The target is a carboxypeptidase regulatory-like domain-containing protein from a Xanthomonadales bacterium.

Target sequence: MSDPVTGAIRGSVTDTQGEDLPGVTVTLKGLSNSQPTKVVVSDAEGQFRFLGLPPGQYEVIAQMAGFSPFDDRDVYVRIDQTTQVRVVLSPNHME

Starting nanobody, numbered sequentially along the chain: QVQLQESGGGLVQAGSSLRLACAATGSISNIVTMGWYRQAPGKQRGMVAIITSDGGTYYADSVKGRFTISRDNAKNTVYLQMNSLKPEDTATYYCHAAKIVTDGGDTHVGEYWGQGTQVTVSS

Structure prediction before any mutation:
């Protein structure tokens, strides 16, 4: 039996053309609980994971220099489930 | 603090090659990405290539197949091999690093930039 009190988030990061983006920093903040902020980095296939999360509402922020940041405050984690987050980053070519 | 020092820029003719280097010094633990960005006059700074600590790479479409990013962990140095250079590659090239920083239980991302090295490609 798994530990029944946690869930997970997994996700993917691409650019606007669908190319996987490695090296994107992904910050996780608990909005409905006291979880410390966590940071992971997308892997060579643009994937990221946060494991062992208490259930609740979370904010996911993805950042890479040269791109506009992604920010989703409506990420919900439920016990024994993995929530999926799809991140698309747009270049910030404005100057 | 992380200090980034670029080298290897210069003036070359179209079709030539150059190799840029970026040495990282200072508090270099927990660097998760290093990469190269470039800015031509009148344009915004754009990503050229990145390399992650686990070896993943990503390239701008305009440089795929011509540029290669690599890392020497013993020297804490990242390289950009630039082959088949074109006049449109003319720009100031900046080294960038992202580092995970934990202060008193708070974790965030620090970003660091070098001062830039000029690459000029003439026809």
């Amino acid at each position: 039996m798994s530990d029944p009190v946690t869930g997970a988030i997994r996700g993917s990061v691409t650019d606007t053309q669908g190319e996987d983006l490695p090296g994107v920093t992904v910050t996780l903040k608990g909005l409905s609980n006291s979880q410390p902020t966590k940071v992971v980095v997308s892997d060579a296939e643009g994937q990221f994971r946060f494991l062992g999360l208490p259930p609740g509402q979370y904010e996911v922020i993805a950042q890479m220099a040269g791109f506009s940041p992604f920010d989703d405050r409506d990420v919900y984690v439920r016990i024994d489930q993995t929530t999926q987050v799809r991140v698309v980053l747009s270049p910030n070519h404005m100057e | 603090q992380v200090q980034l020092q670029e080298s290897g820029g210069g003036l070359v003719q179209a079709g030539s090659s150059l190799r840029l280097a970026c040495a990282a010094t200072g508090s270099i633990s927990n660097i998760v990405t290093m990469g190269w960005y470039r800015q031509a006059p009148g344009k915004q700074r754009g990503m050229v290539a990145i390399i992650t600590s686990d070896g993943g790479t990503y390239y701008a479409d305009s440089v795929k197949g011509r540029f290669t990013i690599s890392r020497d962990n013993a020297k804490n140095t990242v390289y950009l091999q630039m082959n088949s250079l074109k006049p449109e590659d003319t720009a100031t090239y900046y080294c960038h690093a992202a580092k995970i920083v934990t202060d008193g239980g708070d974790t965030h991302v620090g970003e660091y930039w070098g001062q830039g090295t000029q690459v000029t490609v003439s026809s």

All structures were modelled, and whether a substitution strengthened, weakened or preserved binding was computed rather than measured.

## Step 1: Y58Q

Y58Q, placed in the starting design, our first reference, shifted predicted binding sharply for the worse. The binder's Tyr58, in CDR2, had hydrogen-bonded to the target's Asp15 and rested against its Glu19, Leu21 and Pro22. Gln58 kept only the Pro22 contact. Glutamine can form hydrogen bonds too, but it probably lacked the reach and broad face that let tyrosine serve this whole loop.

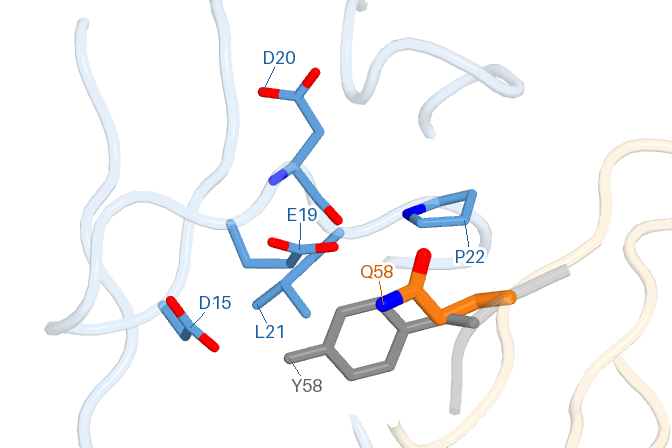
Y58Q near the target's Asp15, Glu19, Leu21 and Pro22, with the old side chain gray, the new one orange and target residues blue. Here and below, any dashes link polar atoms that lie close in one sampled model; the discussion ignores those that don't recur across predictions.

## Step 2: T52Y

Predicted affinity with T52Y fell far below the reference. Thr52, also in CDR2, had sat against the target's Pro22. With tyrosine there, the binder could not be placed reliably, so its new contacts are uncertain. A large ring may not fit where the compact threonine lay.

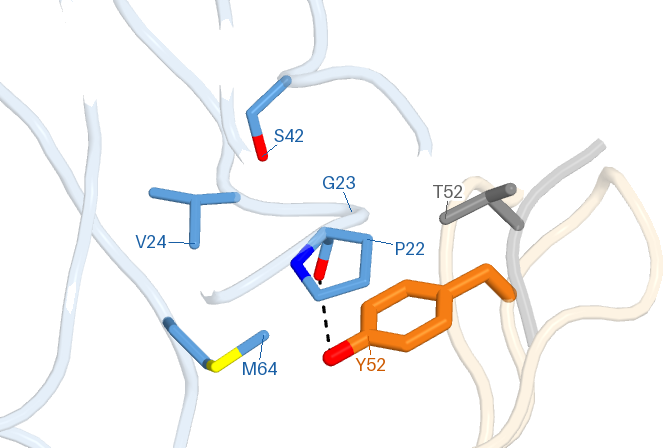
T52Y with the target's Pro22, Gly23, Val24, Ser42 and Met64.

## Step 3: D54S

In the D54S variant, modelled binding was stronger than in the reference. Asp54 in CDR2 had only grazed the target's Asp43 and Ala44, and Ser54 made no lasting contact. Elsewhere, the binder's Tyr58 added packing against the target's Asp15, and its Ile100 reached the target's Val41. Removing a negative charge near the target's Asp43 plausibly relieved repulsion, which would explain how a residue could help without touching the target. D54S was carried forward.

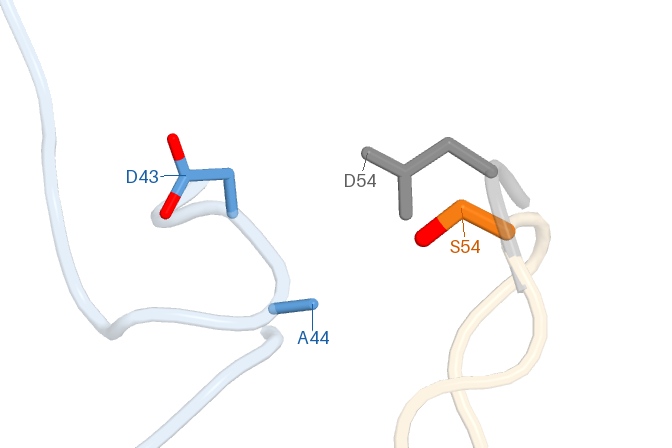
D54S beside the target's Asp43 and Ala44.

## Step 4: V109L and E111W

V109L and E111W, introduced together in CDR3, moved predicted binding unfavorably. Leu109 met the target's Thr25, as valine had. Glu111 had only brushed the target's Ala65, whereas Trp111 lay across Gln63, Met64 and Ala65. However, the binder adopted a different pose, so the extra surface may have come at the expense of the original fit. Neither substitution can be blamed individually.

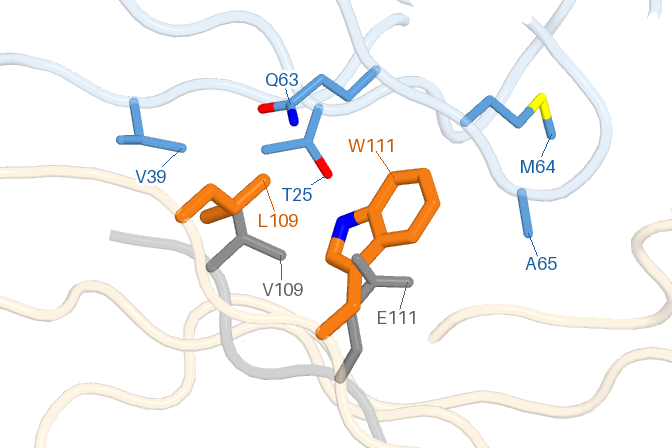
V109L and E111W with the target's Thr25, Val39, Gln63, Met64 and Ala65.

## Step 5: M34V and G56A

Computed affinity with M34V and G56A improved on the reference. Position 34, in CDR1, had no consistent target contact as either residue. In CDR2, Gly56 had scarcely reached the target's Pro22, while Ala56 nestled against both Pro22 and Ala44, a small nonpolar site suited to a methyl group.

CDR3 changed too. The binder's Asp106 and Thr107 gained hydrogen bonds to the backbone of the target's Thr37, and Thr107 met the target's Lys38, although Ile100 lost the target's Val41. This step alone could not divide the credit, and both substitutions entered the reference.

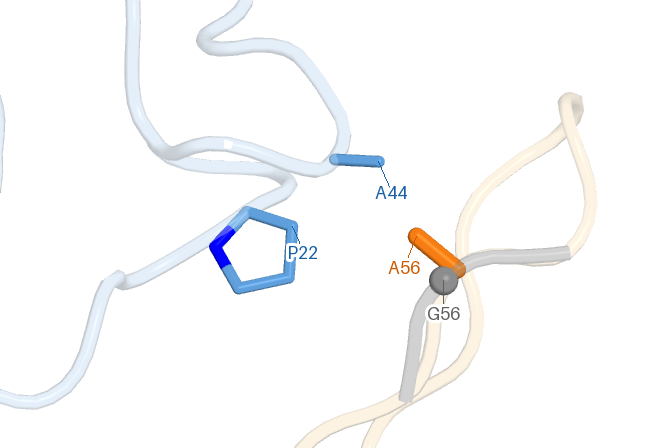
G56A next to the target's Pro22 and Ala44.

## Step 6: H96Y

The H96Y variant was predicted to bind about as strongly as the reference. Either ring at this CDR3 position rested on the target's Ala65. The binder's Thr33 gained a hydrogen bond to the backbone of the target's Gly23, while Thr107 lost touch with the target's Lys38. The two rings seemed to do much the same job, and His96 stayed.

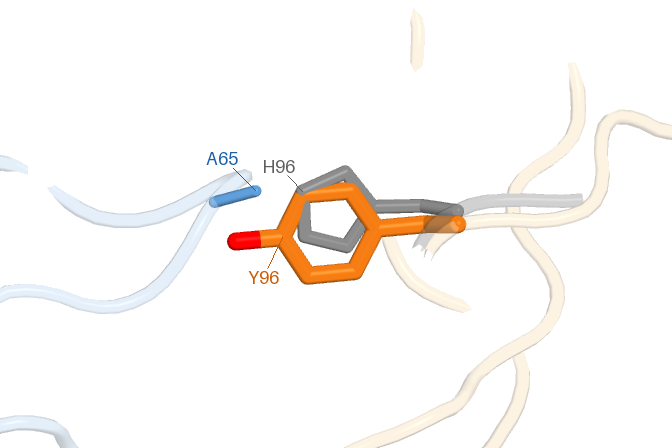
H96Y against the target's Ala65.

## Step 7: G105I and D106V

Adding G105I and D106V to the reference weakened predicted binding greatly. In CDR3, Gly105 had skimmed the target's Pro36 and Thr37, and Asp106 had hydrogen-bonded to the Thr37 backbone. Ile105 found no stable partner, and Val106 only grazed the target's Lys29.

The pose shifted, breaking three contacts: binder Val32 with target Val41, binder Thr33 with target Gly23, and the hydrogen bond from the binder's framework Tyr37 to the target's Ala65 backbone. Valine's side chain cannot hydrogen-bond, and isoleucine restricts a backbone that glycine leaves flexible, so either could have contributed.

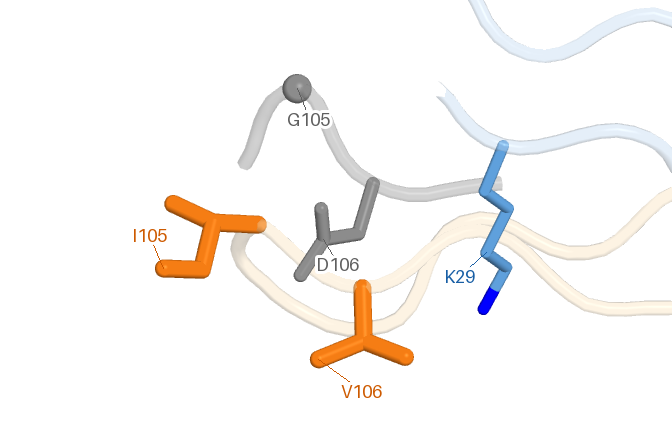
D106V and G105I with the target's Lys29, the old binder laid onto the new pose.

## Step 8: V32L and Y58E

With V32L and Y58E, the expected affinity dropped steeply from the reference. Position 32, in CDR1, moved from the target's Val41 to its Val39. Glu58 gave up tyrosine's contacts with the target's Asp15, Glu19 and Leu21, keeping Pro22 and gaining packing and a hydrogen bond to the backbone at Ala44.

In the shifted pose, the binder's Asp106 formed a salt bridge with the target's Lys29, but the Tyr37 hydrogen bond to the target's Ala65 was lost, as was the packing of Met47 and Thr52 against the target's Phe67 and Pro22. Glutamate probably suited the acidic loop poorly, though its effect was not separated from leucine's.

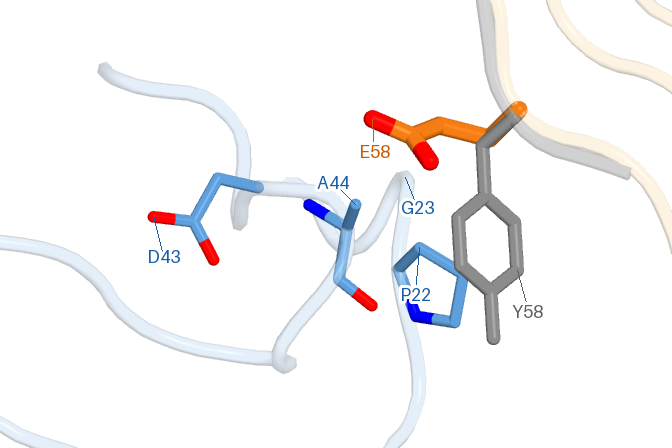
Y58E with the target's Pro22, Gly23, Asp43 and Ala44, the old binder laid onto the new pose.

## Step 9: A56L and Y58V

The variant carrying A56L and Y58V bound far more weakly than the reference in the prediction. Leu56 lost alanine's contacts with the target's Pro22 and Ala44, and Val58 retained only Pro22. The binder shifted and again lost its Val32, Thr33 and Tyr37 contacts. New ones, including a salt bridge from Asp106 to the target's Lys29, apparently did not compensate. Leucine may have been too large, but losing Tyr58 had already been very costly by itself in step 1.

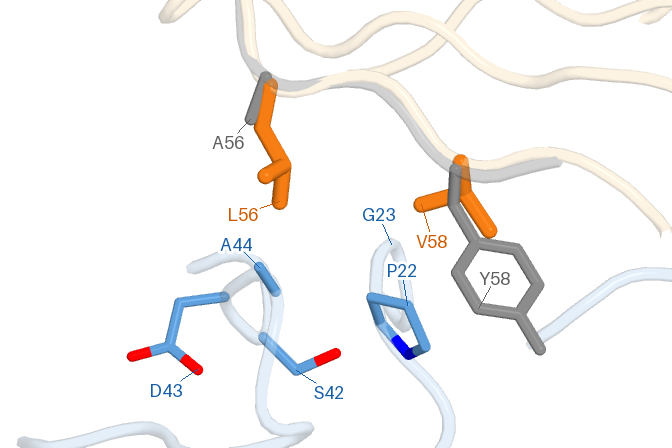
Y58V and A56L with the target's Pro22, Gly23, Ser42, Asp43 and Ala44, the old binder laid onto the new pose.

## Step 10: G105P and D106T

G105P and D106T together pushed modelled binding far below the reference. Neither new residue held on to the target, so the hydrogen bond from position 106 to the target's Thr37 disappeared. Farther away, the target's Glu19 lost its contact with the binder's Tyr58 and its salt bridge with the binder's Lys64, while also moving away from the like-charged Asp61 of the binder. Proline may have reshaped the loop, or threonine may have failed to replace aspartate's hydrogen bond.

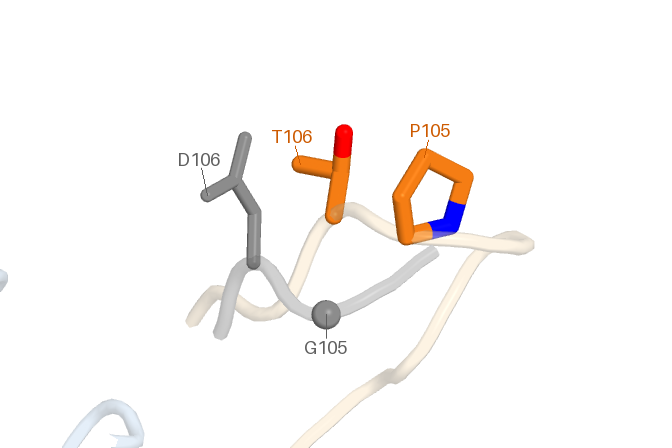
D106T and G105P, the old binder laid onto the new pose, with no target residue close enough to draw.

## Step 11: D106R

Predicted affinity with D106R showed a large decline from the reference. Arg106 made no persistent contact, and the hydrogen bond to the target's Thr37 backbone was gone. The pose shifted, with the binder's Thr33 sliding from the target's Gly23 to Val41, and its Val32 and Tyr37 contacts breaking. Here position 106 changed alone. Valine, threonine and arginine had all failed to keep the Thr37 bond, suggesting that aspartate's short, hydrogen-bond-accepting side chain helped hold CDR3 in place.

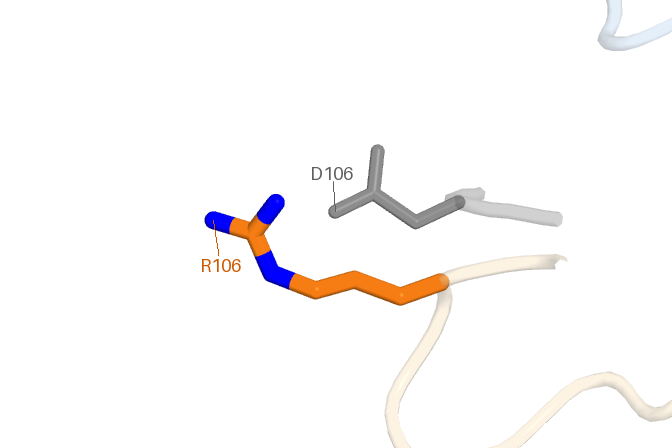
D106R, the old binder laid onto the new pose, with no target residue near enough to show.

## Step 12: V109I

In the V109I variant, the computed interaction was weaker than in the reference. Val109 had by now bridged the target's Thr25 and Val39, whereas Ile109 touched only Val39. The binder shifted, moving its Val32 to the target's Val39 and its Thr33 to the target's Val41, and losing the Tyr37 hydrogen bond. One extra carbon seemed enough to disturb the fit against these strands, consistent with the changed pose that accompanied leucine in step 4.

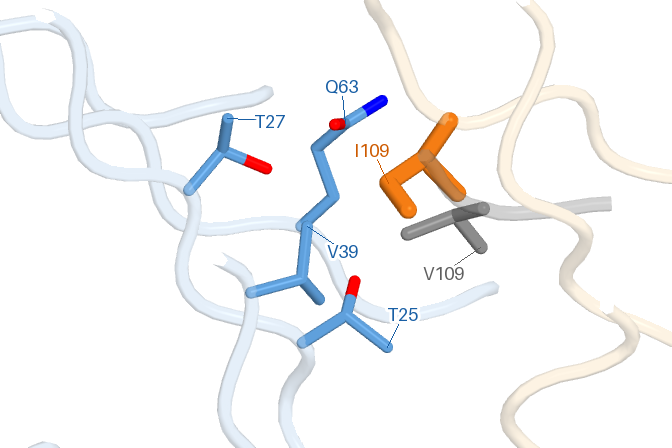
V109I with the target's Thr25, Thr27, Val39 and Gln63.

## Step 13: A56G

A56G, placed in the reference, lowered predicted binding. Without the methyl group, position 56 no longer held against the target's Pro22 and Ala44. Because Val34 remained, this reversal isolated one half of step 5 and supported a real contribution from Ala56 in the model, probably through that packing.

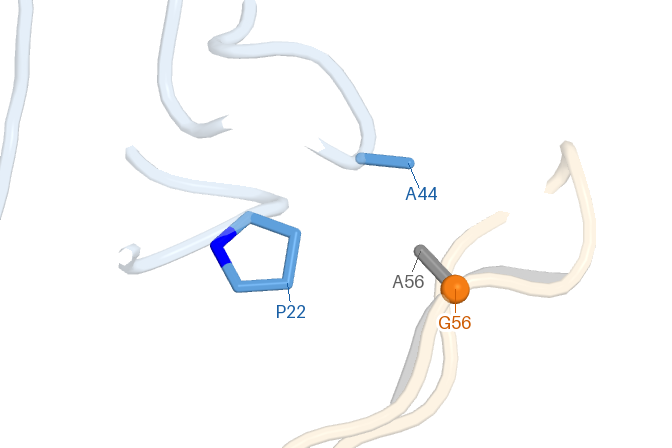
A56G beside the target's Pro22 and Ala44.

## Step 14: T107E

Expected affinity with T107E rose above the reference. Glu107 kept threonine's backbone-to-backbone hydrogen bond with the target's Thr37 and its packing against Lys38 and Val39, and it added a hydrogen bond to the Val39 backbone. The longer side chain plausibly fastened CDR3 more securely along this strand. Its negative charge may also have suited the target's Lys38, although no salt bridge was seen. T107E joined the reference.

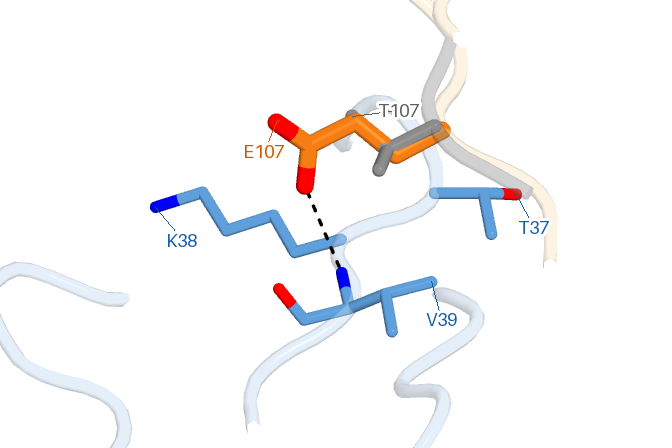
T107E along the target's Thr37, Lys38 and Val39.

## Step 15: A56S and E107T

The A56S and E107T variant was predicted to bind less strongly than the reference. Ser56 still met the target's Pro22 and Ala44. Thr107 lost the hydrogen bond to the target's Val39 backbone, and the binder's Asp106 no longer lay against the target's Thr37. Undoing step 14 could account for the decline, so little can be concluded about serine.

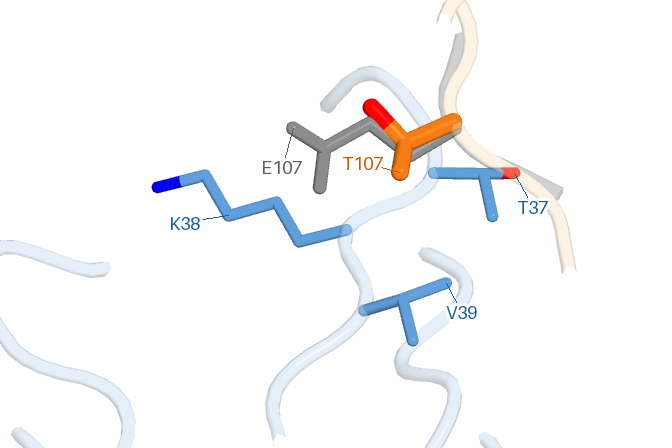
E107T with the target's Thr37, Lys38 and Val39.

## Step 16: A56Y and E107W

A56Y and E107W shifted modelled binding strongly downward from the reference. Tyr56 still touched the target's Pro22 and Ala44, and Trp107 kept every contact of glutamate except the hydrogen bond to the target's Val39. Elsewhere, the binder's Ile50 and Tyr58 both lost the target's Pro22, and its Lys43 lost the target's His93. Tyr56 may have crowded its neighbors away from the proline, but the two substitutions were not tested separately.

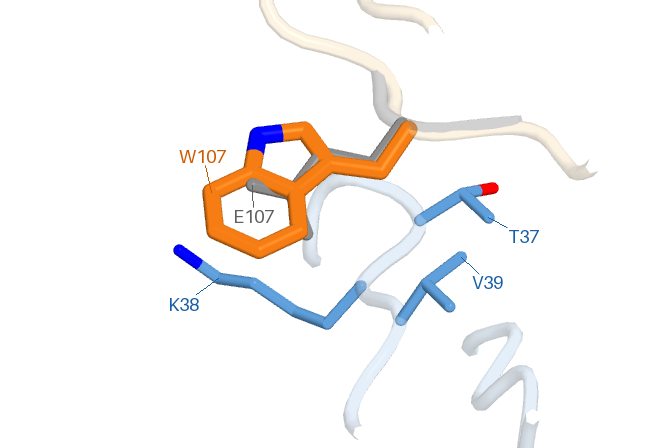
E107W with the target's Thr37, Lys38 and Val39.

## The resulting design

The best design was the reference from step 14, carrying M34V, D54S, G56A and T107E. Its interface was modelled with confidence, and it was predicted to bind far better than the starting nanobody.

Final sequence: QVQLQESGGGLVQAGSSLRLACAATGSISNIVTVGWYRQAPGKQRGMVAIITSSGATYYADSVKGRFTISRDNAKNTVYLQMNSLKPEDTATYYCHAAKIVTDGGDEHVGEYWGQGTQVTVSS

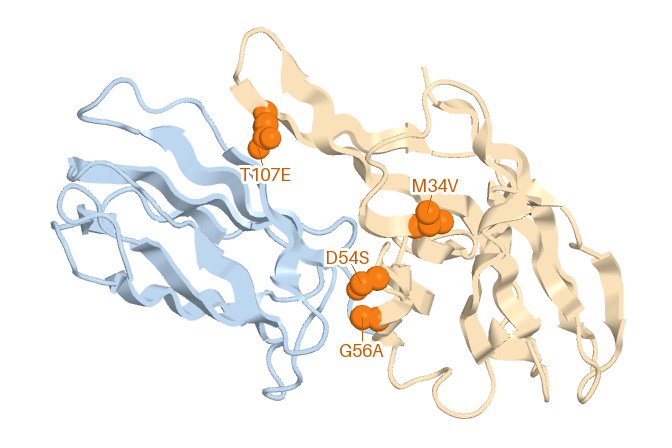
The whole final complex, with the target pale blue, the binder pale orange and the side chains that differ from the start as orange spheres.

## What this target wants

Around the target's Pro22, the predictions favor a close-fitting CDR2: Tyr58 to cover Leu21 and Pro22 and hydrogen-bond to Asp15, a compact Thr52, and Ala56 against Pro22 and Ala44. They prefer neutral serine to aspartate at binder position 54, near the target's Asp43.

Along the target's Thr37 to Val39, they favor Asp106 and Glu107 in CDR3, both hydrogen-bonding to the target's backbone, with Val109 fitted against the target's Thr25 and Val39. The favored pose also keeps the binder's Val32 on the target's Val41, Thr33 on its Gly23, and Tyr37, His96 and Trp113 around its Ala65, where tyrosine served about as well at position 96.

The predictions argue against replacing Tyr58 or Asp106, enlarging positions 52 or 109, and stripping position 56 back to glycine. Bulky residues at 56 and 107 and replacements for Gly105 also fared badly, though only in paired substitutions. Above all, they favor adding contacts within the existing pose, since every variant that moved the binder was predicted to bind more weakly.